Engineer: The target is a bacterial restriction endonuclease domain-containing protein: MIEMVKVKIPVRLRGISFENVWAEQLTDGIARIKNIPCYSSKYKYMDVVSFDPETLIIQYMVVEGGYTRPRYIQSTRDPQLELEYWFDKGYLIEFYSRNMYGVCRKRNREEWKRDKEINWRTDLPANCINIYEEASNNGNP

The starting nanobody, numbered sequentially along its chain, is: EVQLVESGGGLVQTGDSLRLSCAASGSIYLFSDIAWFRQAPGKQRELVARVTVGGEAEYADFAKVRFTISRDTAKQTVYLQMSSLRPEDTAVYYCAVLQASYDYWGQGTQVTVSS

Predicted structure:
């Protein structure tokens, strides 16, 4: 059964302690992020994360989803034109307001290699590898 | 803002088909995943299906074979085609925009499946 849950990403902004994202719960306390986060760059669209079922706060990264860090854009253009432009370029788009949105896409092979080597610093628990295979295949066990 | 209006519910017999519609207002609808949830009396609200902005669909296990979600961007409408209905499908069906910052839910439409 697919179960959707809103989980909380801790953020360091004045007056804001968390931002919410929808996530697909894969198993107890483990979910795949299904929004492009607005304030955090640590957790990204399609990342698999651990969260506390009582507080719904994300605890750590389990598996990277393989999407780029979002680019945030402020625009007054017709939102339909923005959607068509970015979809034509192979991006996903999420609007946070009528004139602010984020875009991201799946990393290509060279970006994936570079990004894996440079800066992903979250320690993974030893038991997360099985979840990575399931999450990466997205319904192709 | 976004307003969601469900329609198409009703009383039907076991084995019947029904198509639910979720009409959305506001441009943000075009840019968010839309989902159908259901809630039977005394039970928790559960996901039925969701459709991405790009038209890809995902289903709960009970729905994979019998239900189809689709979206018509031109009409700003998402549909849930339900086939082979069973009494356990009796519930209020809600559509929702899966937007991070706000909870956008419709008012719900009742589906009742009799023996």
């Amino acid at each position: 059964m697919i179960e959707m849950v809103k989980v909380k990403i801790p953020v360091r902004l004045r007056g804001i302690s968390f931002e919410n994202v929808w996530a697909e719960q894969l198993t107890d306390g483990i979910a795949r992020i299904k929004n492009i986060p607005c304030y955090s760059s640590k957790y990204k669209y399609m990342d698999v994360v651990s969260f506390d079922p009582e507080t719904l706060i994300i605890q750590y990264m389990v598996v990277e989803g393989g999407y780029t860090r979002p680019r945030y854009i402020q625009s007054t253009r017709d939102p339909q034109l923005e959607l068509e432009y970015w979809f034509d370029k192979g991006y996903l788009i999420e609007f946070y307001s009528r004139n602010m949105y984020g875009v991201c896409r799946k990393r290509n092979r060279e970006e994936w290699k570079r990004d894996k080597e440079i800066n992903w610093r979250t320690d993974l628990p030893a038991n997360c590898i099985n979840i990575y295979e399931e999450a990466s295949n997205n319904g192709n066990p | 803002e976004v307003q969601l209006v469900e329609s198409g519910g009703g009383l039907v017999q076991t084995g019947d088909s029904l198509r639910l519609s979720c009409a959305a207002s506001g441009s943000i609808y075009l840019f968010s995943d839309i989902a159908w949830f259901r809630q039977a009396p005394g039970k928790q609200r559960e996901l039925v299906a969701r459709v991405t902005v790009g038209g890809e669909a995902e289903y709960a296990d009970f729905a994979k074979v019998r239900f189809t979600i689709s979206r018509d961007t031109a009409k700003q409408t998402v549909y849930l085609q339900m086939s082979s209905l069973r009494p356990e499908d009796t519930a209020v069906y809600y559509c929702a925009v899966l937007q991070a910052s706000y909870d956008y839910w419709g008012q719900g439409t009742q589906v009742t499946v009799s023996s």

Analyst: All structures and binding changes here are computed by a structure prediction model, not measured.

Engineer: Does L30R, in the binder's CDR1, enhance binding?

Analyst: Yes, predicted binding is enhanced, and this candidate becomes the incumbent, our running best. Leucine only grazes the target's L83, whereas arginine forms a salt bridge with E84 and lies against F87 on that helix. Its charged tip and long stem plausibly suit this acidic and aromatic pairing. The pose also shifts, bringing binder F31 against target E84, F87 and I93, so the gain may be shared.

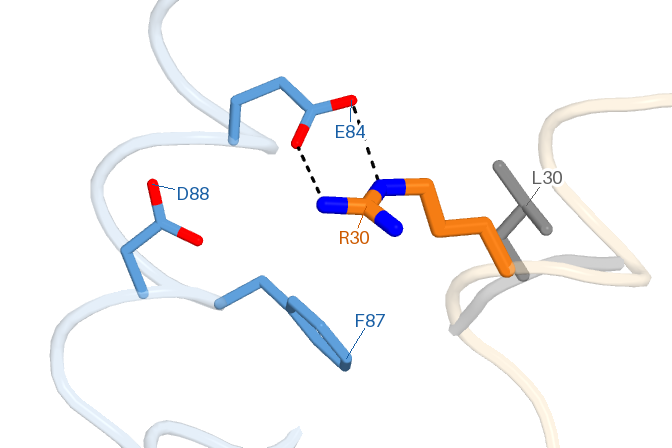
L30R beside target E84, F87 and D88, with the old binder laid onto the new pose; the old side chain is gray, the new orange and the target blue. Here and below, any dashes link polar atoms that lie close in one sampled model; only those that persist from model to model count as bonds in the text.

Engineer: Is A100S in CDR3 an upgrade over the incumbent?

Analyst: No, it's a predicted sideways move, so the incumbent stays. Alanine already touches target N35 and makes a backbone hydrogen bond to E94. Serine adds a side-chain bond to E94 and a backbone bond to N35, perhaps only replacing bonds to water.

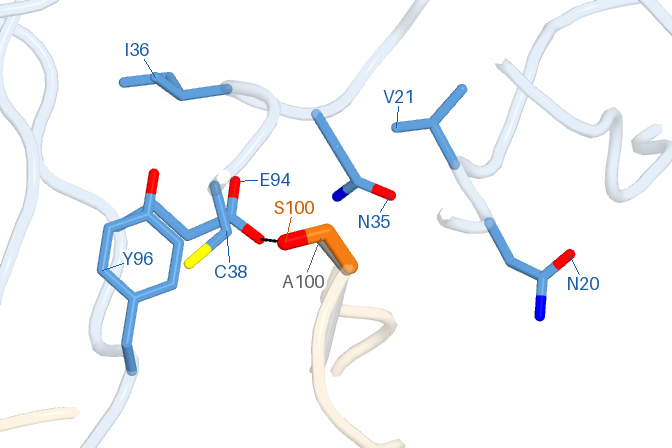
A100S with nearby target residues, including N35, E94 and Y96.

Engineer: Does D33G in CDR1 improve, impair or maintain binding?

Analyst: It likely impairs it, and is dropped. Aspartate only brushes target Y45, yet with glycine the model cannot place the binder reliably. That contact explains little; glycine may make the loop too flexible.

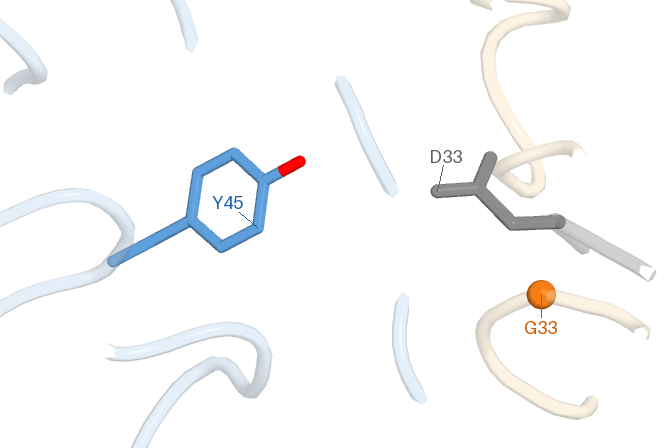
D33G beside target Y45.

Engineer: True or false: I28T and S32Q in CDR1, G54R in CDR2 and A100S together boost affinity.

Analyst: True, predicted affinity goes up, and all four carry forward. Binder positions 28, 32 and 54 previously had no stable contact. Now T28 and Q32 rest against target F95, while R54 lies along F87 and G90 and hydrogen-bonds to the backbone of F87 and Y91. Arginine is well suited to reaching exposed carbonyls. S100 repeats its earlier bonds, but since it changed little alone, the gain probably involves the others, whose shares cannot be separated.

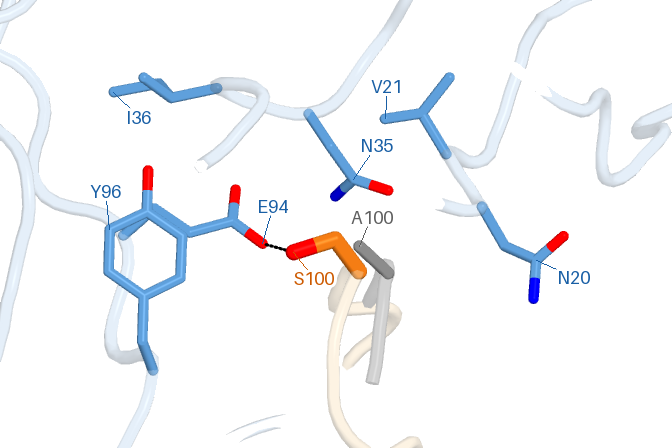
A100S within the combined candidate, near target N35, E94 and Y96.

Engineer: Is binding enhanced by V53S, R54K and Y59R in CDR2, with Y102F in CDR3?

Analyst: No, it's essentially unaltered in the prediction, and none is kept. Serine touches target F87 as valine does. Lysine preserves arginine's contacts except the bond to Y91. Binder position 59 stays uninvolved, while F102 newly meets target Y96. Gains and losses may cancel.

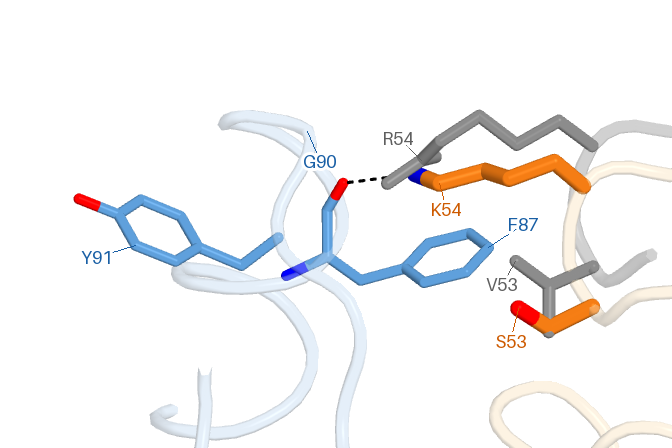
R54K and V53S beside target F87, G90 and Y91.

Engineer: Is Q99N in CDR3 an upgrade?

Analyst: No, the model calls it a sideways move, and we keep glutamine. Both amides only skim target W22, N35, E94 and F95. The shorter one loses a faint contact with K6, and binder S100 loses its backbone bond to N35, apparently at little cost.

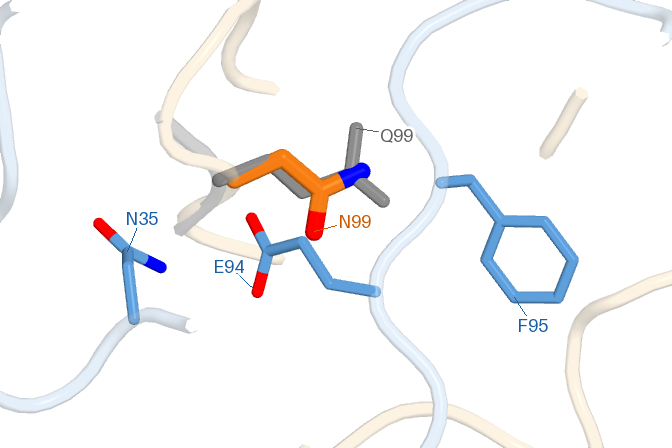
Q99N near target N35, E94 and F95.

Engineer: What is your estimate for R50S and E58Q in CDR2, combined with Y102F and D103S in CDR3?

Analyst: They likely impair binding severely, and are discarded. No dependable pose emerges. In the incumbent, binder E58 forms a salt bridge with target K34, and D103 forms one with K6 while hydrogen-bonding to W22. Neutralizing both acids is a plausible cause, outweighing any relief from removing R50's positive charge near K34. Binder Y102 has no stable contact to lose. Still, no mutation is isolated here.

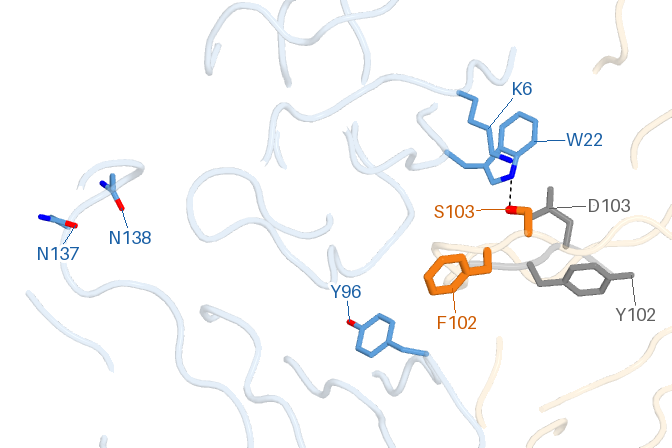
D103S and Y102F with target residues including K6, W22 and Y96.

Engineer: True or false: T28I and Y29F in CDR1, plus Q99R and S101G in CDR3, raise affinity.

Analyst: False; predicted affinity stays level, so the incumbent stands. Isoleucine meets target F95 as threonine does, and binder position 29 remains unengaged. R99 turns a glancing contact into packing and a hydrogen bond with F95's backbone. Meanwhile, position 101 trades its bond to F95 for one to target K6, and S100 loses its side-chain bond to E94. It looks like an even exchange.

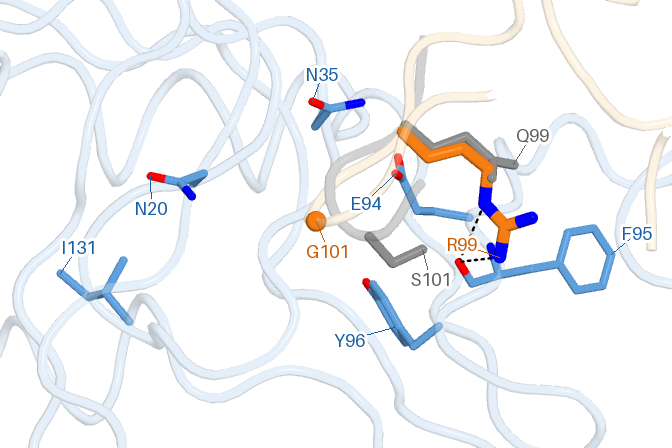
Q99R and S101G near target N35, E94, F95 and Y96.

Engineer: Does F31G in CDR1 enhance binding?

Analyst: No, predicted binding is greatly diminished, and phenylalanine stays. Its ring nestles among target L83, E84, F87, I93 and F95, a mostly hydrophobic patch between helix and strand. Glycine has nothing to fill that space, and the model finds no convincing placement.

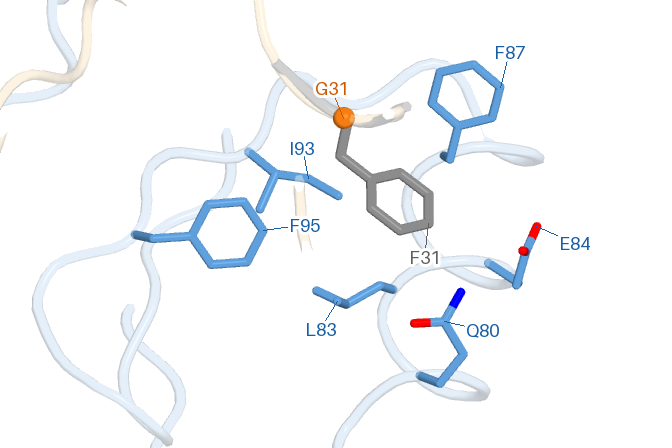
F31G laid onto the earlier pose, with target Q80, L83, E84, F87, I93 and F95.

Engineer: Is F31M an upgrade, then?

Analyst: No, it's a large predicted downgrade, also rejected. Methionine holds none of the ring's contacts. The pose shifts: binder R30 loses its salt bridge, T28 and Q32 leave target F95, and Y29 meets P79, F95 and R98 instead. Both substitutions suggest this patch needs a broad, rigid ring, beyond mere hydrophobicity.

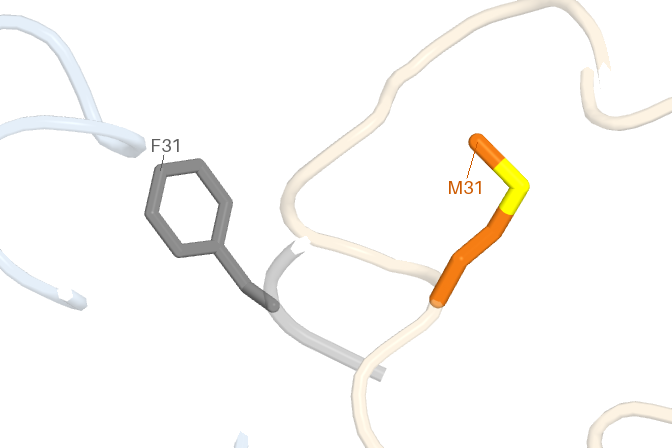
F31M with the old binder laid onto the new pose and no target residue close enough to draw.

Engineer: Does S100P improve, impair or maintain binding?

Analyst: It likely maintains it, and serine stays. Proline gives up serine's hydrogen bonds to target N35 and E94 but fits against both residues and Y96, while binder Q99 gains a bond to F95's backbone. Serine's bonds seem replaceable.

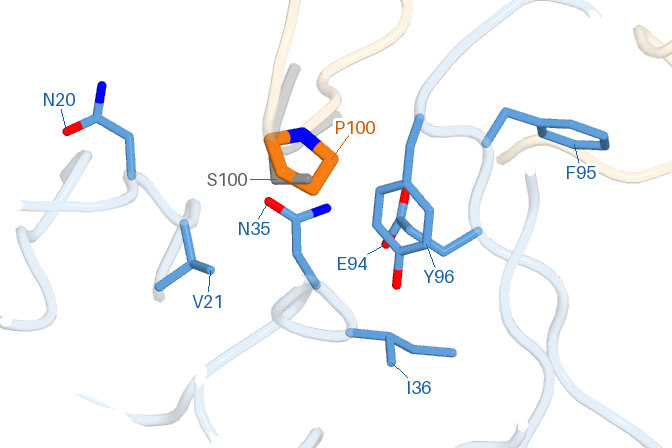
S100P among target residues including N35, E94, F95 and Y96.

Engineer: True or false: S100R boosts affinity.

Analyst: False; computed affinity stays level, and the incumbent is unchanged. Arginine keeps the backbone bond to target E94, drops serine's other bonds, reaches Y39 and Y96, and forms a salt bridge with E19. With alanine, serine, proline and arginine faring alike in their comparisons, this position appears permissive.

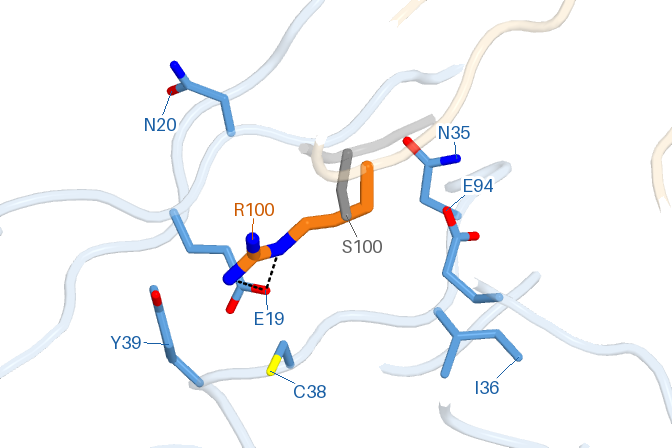
S100R near target E19, N35, Y39 and E94.

Engineer: Is binding enhanced by V53A in CDR2?

Analyst: Yes, predicted binding is enhanced, giving a new incumbent. Both side chains touch target F87, so the contacts don't explain it. Less bulk might let the loop settle, though the similarly small serine brought no gain in its combined candidate.

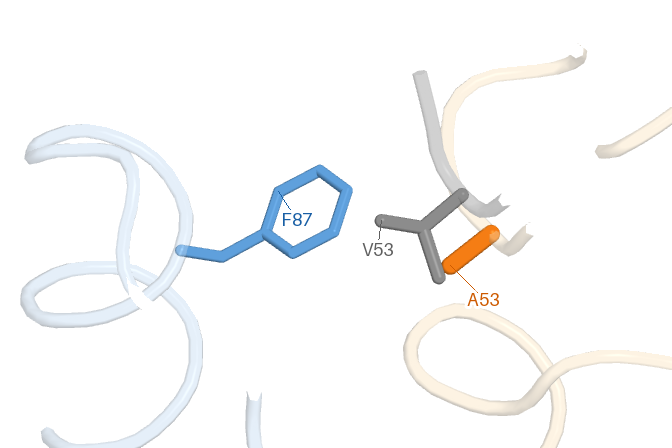
V53A beside target F87.

Engineer: Is E56R in CDR2 an upgrade?

Analyst: No, it's predicted to be a sideways move, and isn't kept. Neither residue engages the target consistently, which probably leaves the reversed charge with little to act on.

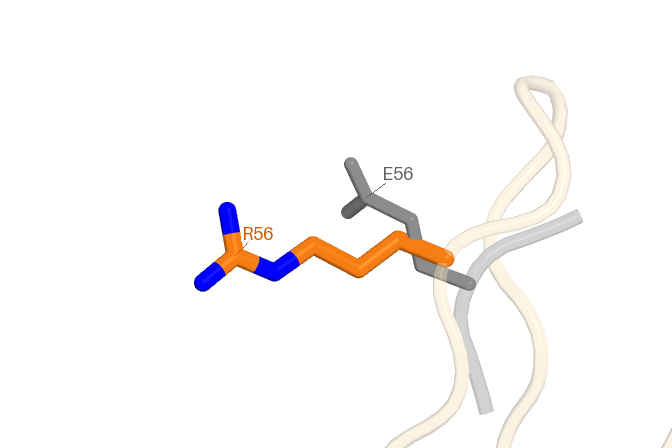
E56R, with no target residue close enough to draw.

Engineer: And your estimate for I34V in CDR1?

Analyst: It likely maintains binding, so isoleucine stays. Neither side chain has a lasting target contact, and the binder seems to tolerate the trim.

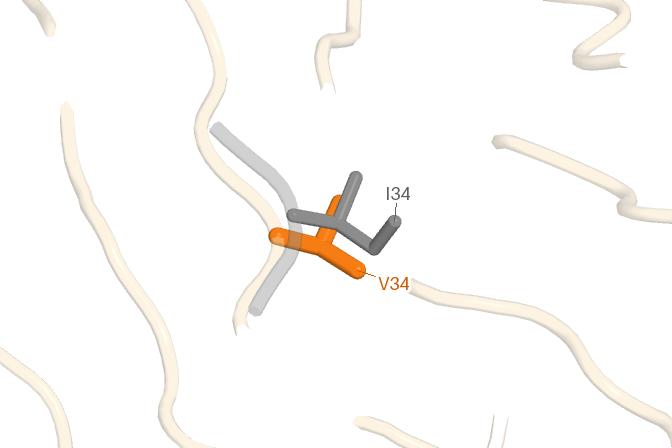
I34V, with no target residue near enough to show.

Engineer: Which design is best overall?

Analyst: The one carrying I28T, L30R, S32Q, V53A, G54R and A100S. Its predicted binding is far better than the start's, with moderate confidence in the interface: EVQLVESGGGLVQTGDSLRLSCAASGSTYRFQDIAWFRQAPGKQRELVARVTARGEAEYADFAKVRFTISRDTAKQTVYLQMSSLRPEDTAVYYCAVLQSSYDYWGQGTQVTVSS

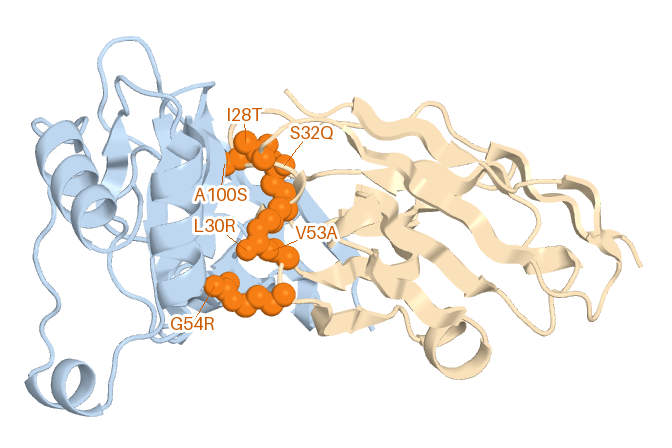
The final complex, with the target pale blue, the binder pale orange and side chains differing from the start as orange spheres.

Engineer: What does this target want from a binder?

Analyst: The predictions favor phenylalanine at binder position 31, filling the patch around target L83, F87, I93 and F95. Beside it, they favor arginine at 30 to pair with target E84, and alanine at 53 against F87. R54, bonding to the target backbone, and T28 and Q32, against F95, are supported only as part of a group.

Elsewhere, binder L98 rests on target W22, though it is never varied. The acids at 58 and 103, facing target K34 and K6, look worth preserving, while 99 and 100 accept varied side chains. The predictions argue against glycine or methionine at 31, glycine at 33, and the combination that strips the charges from 50, 58 and 103.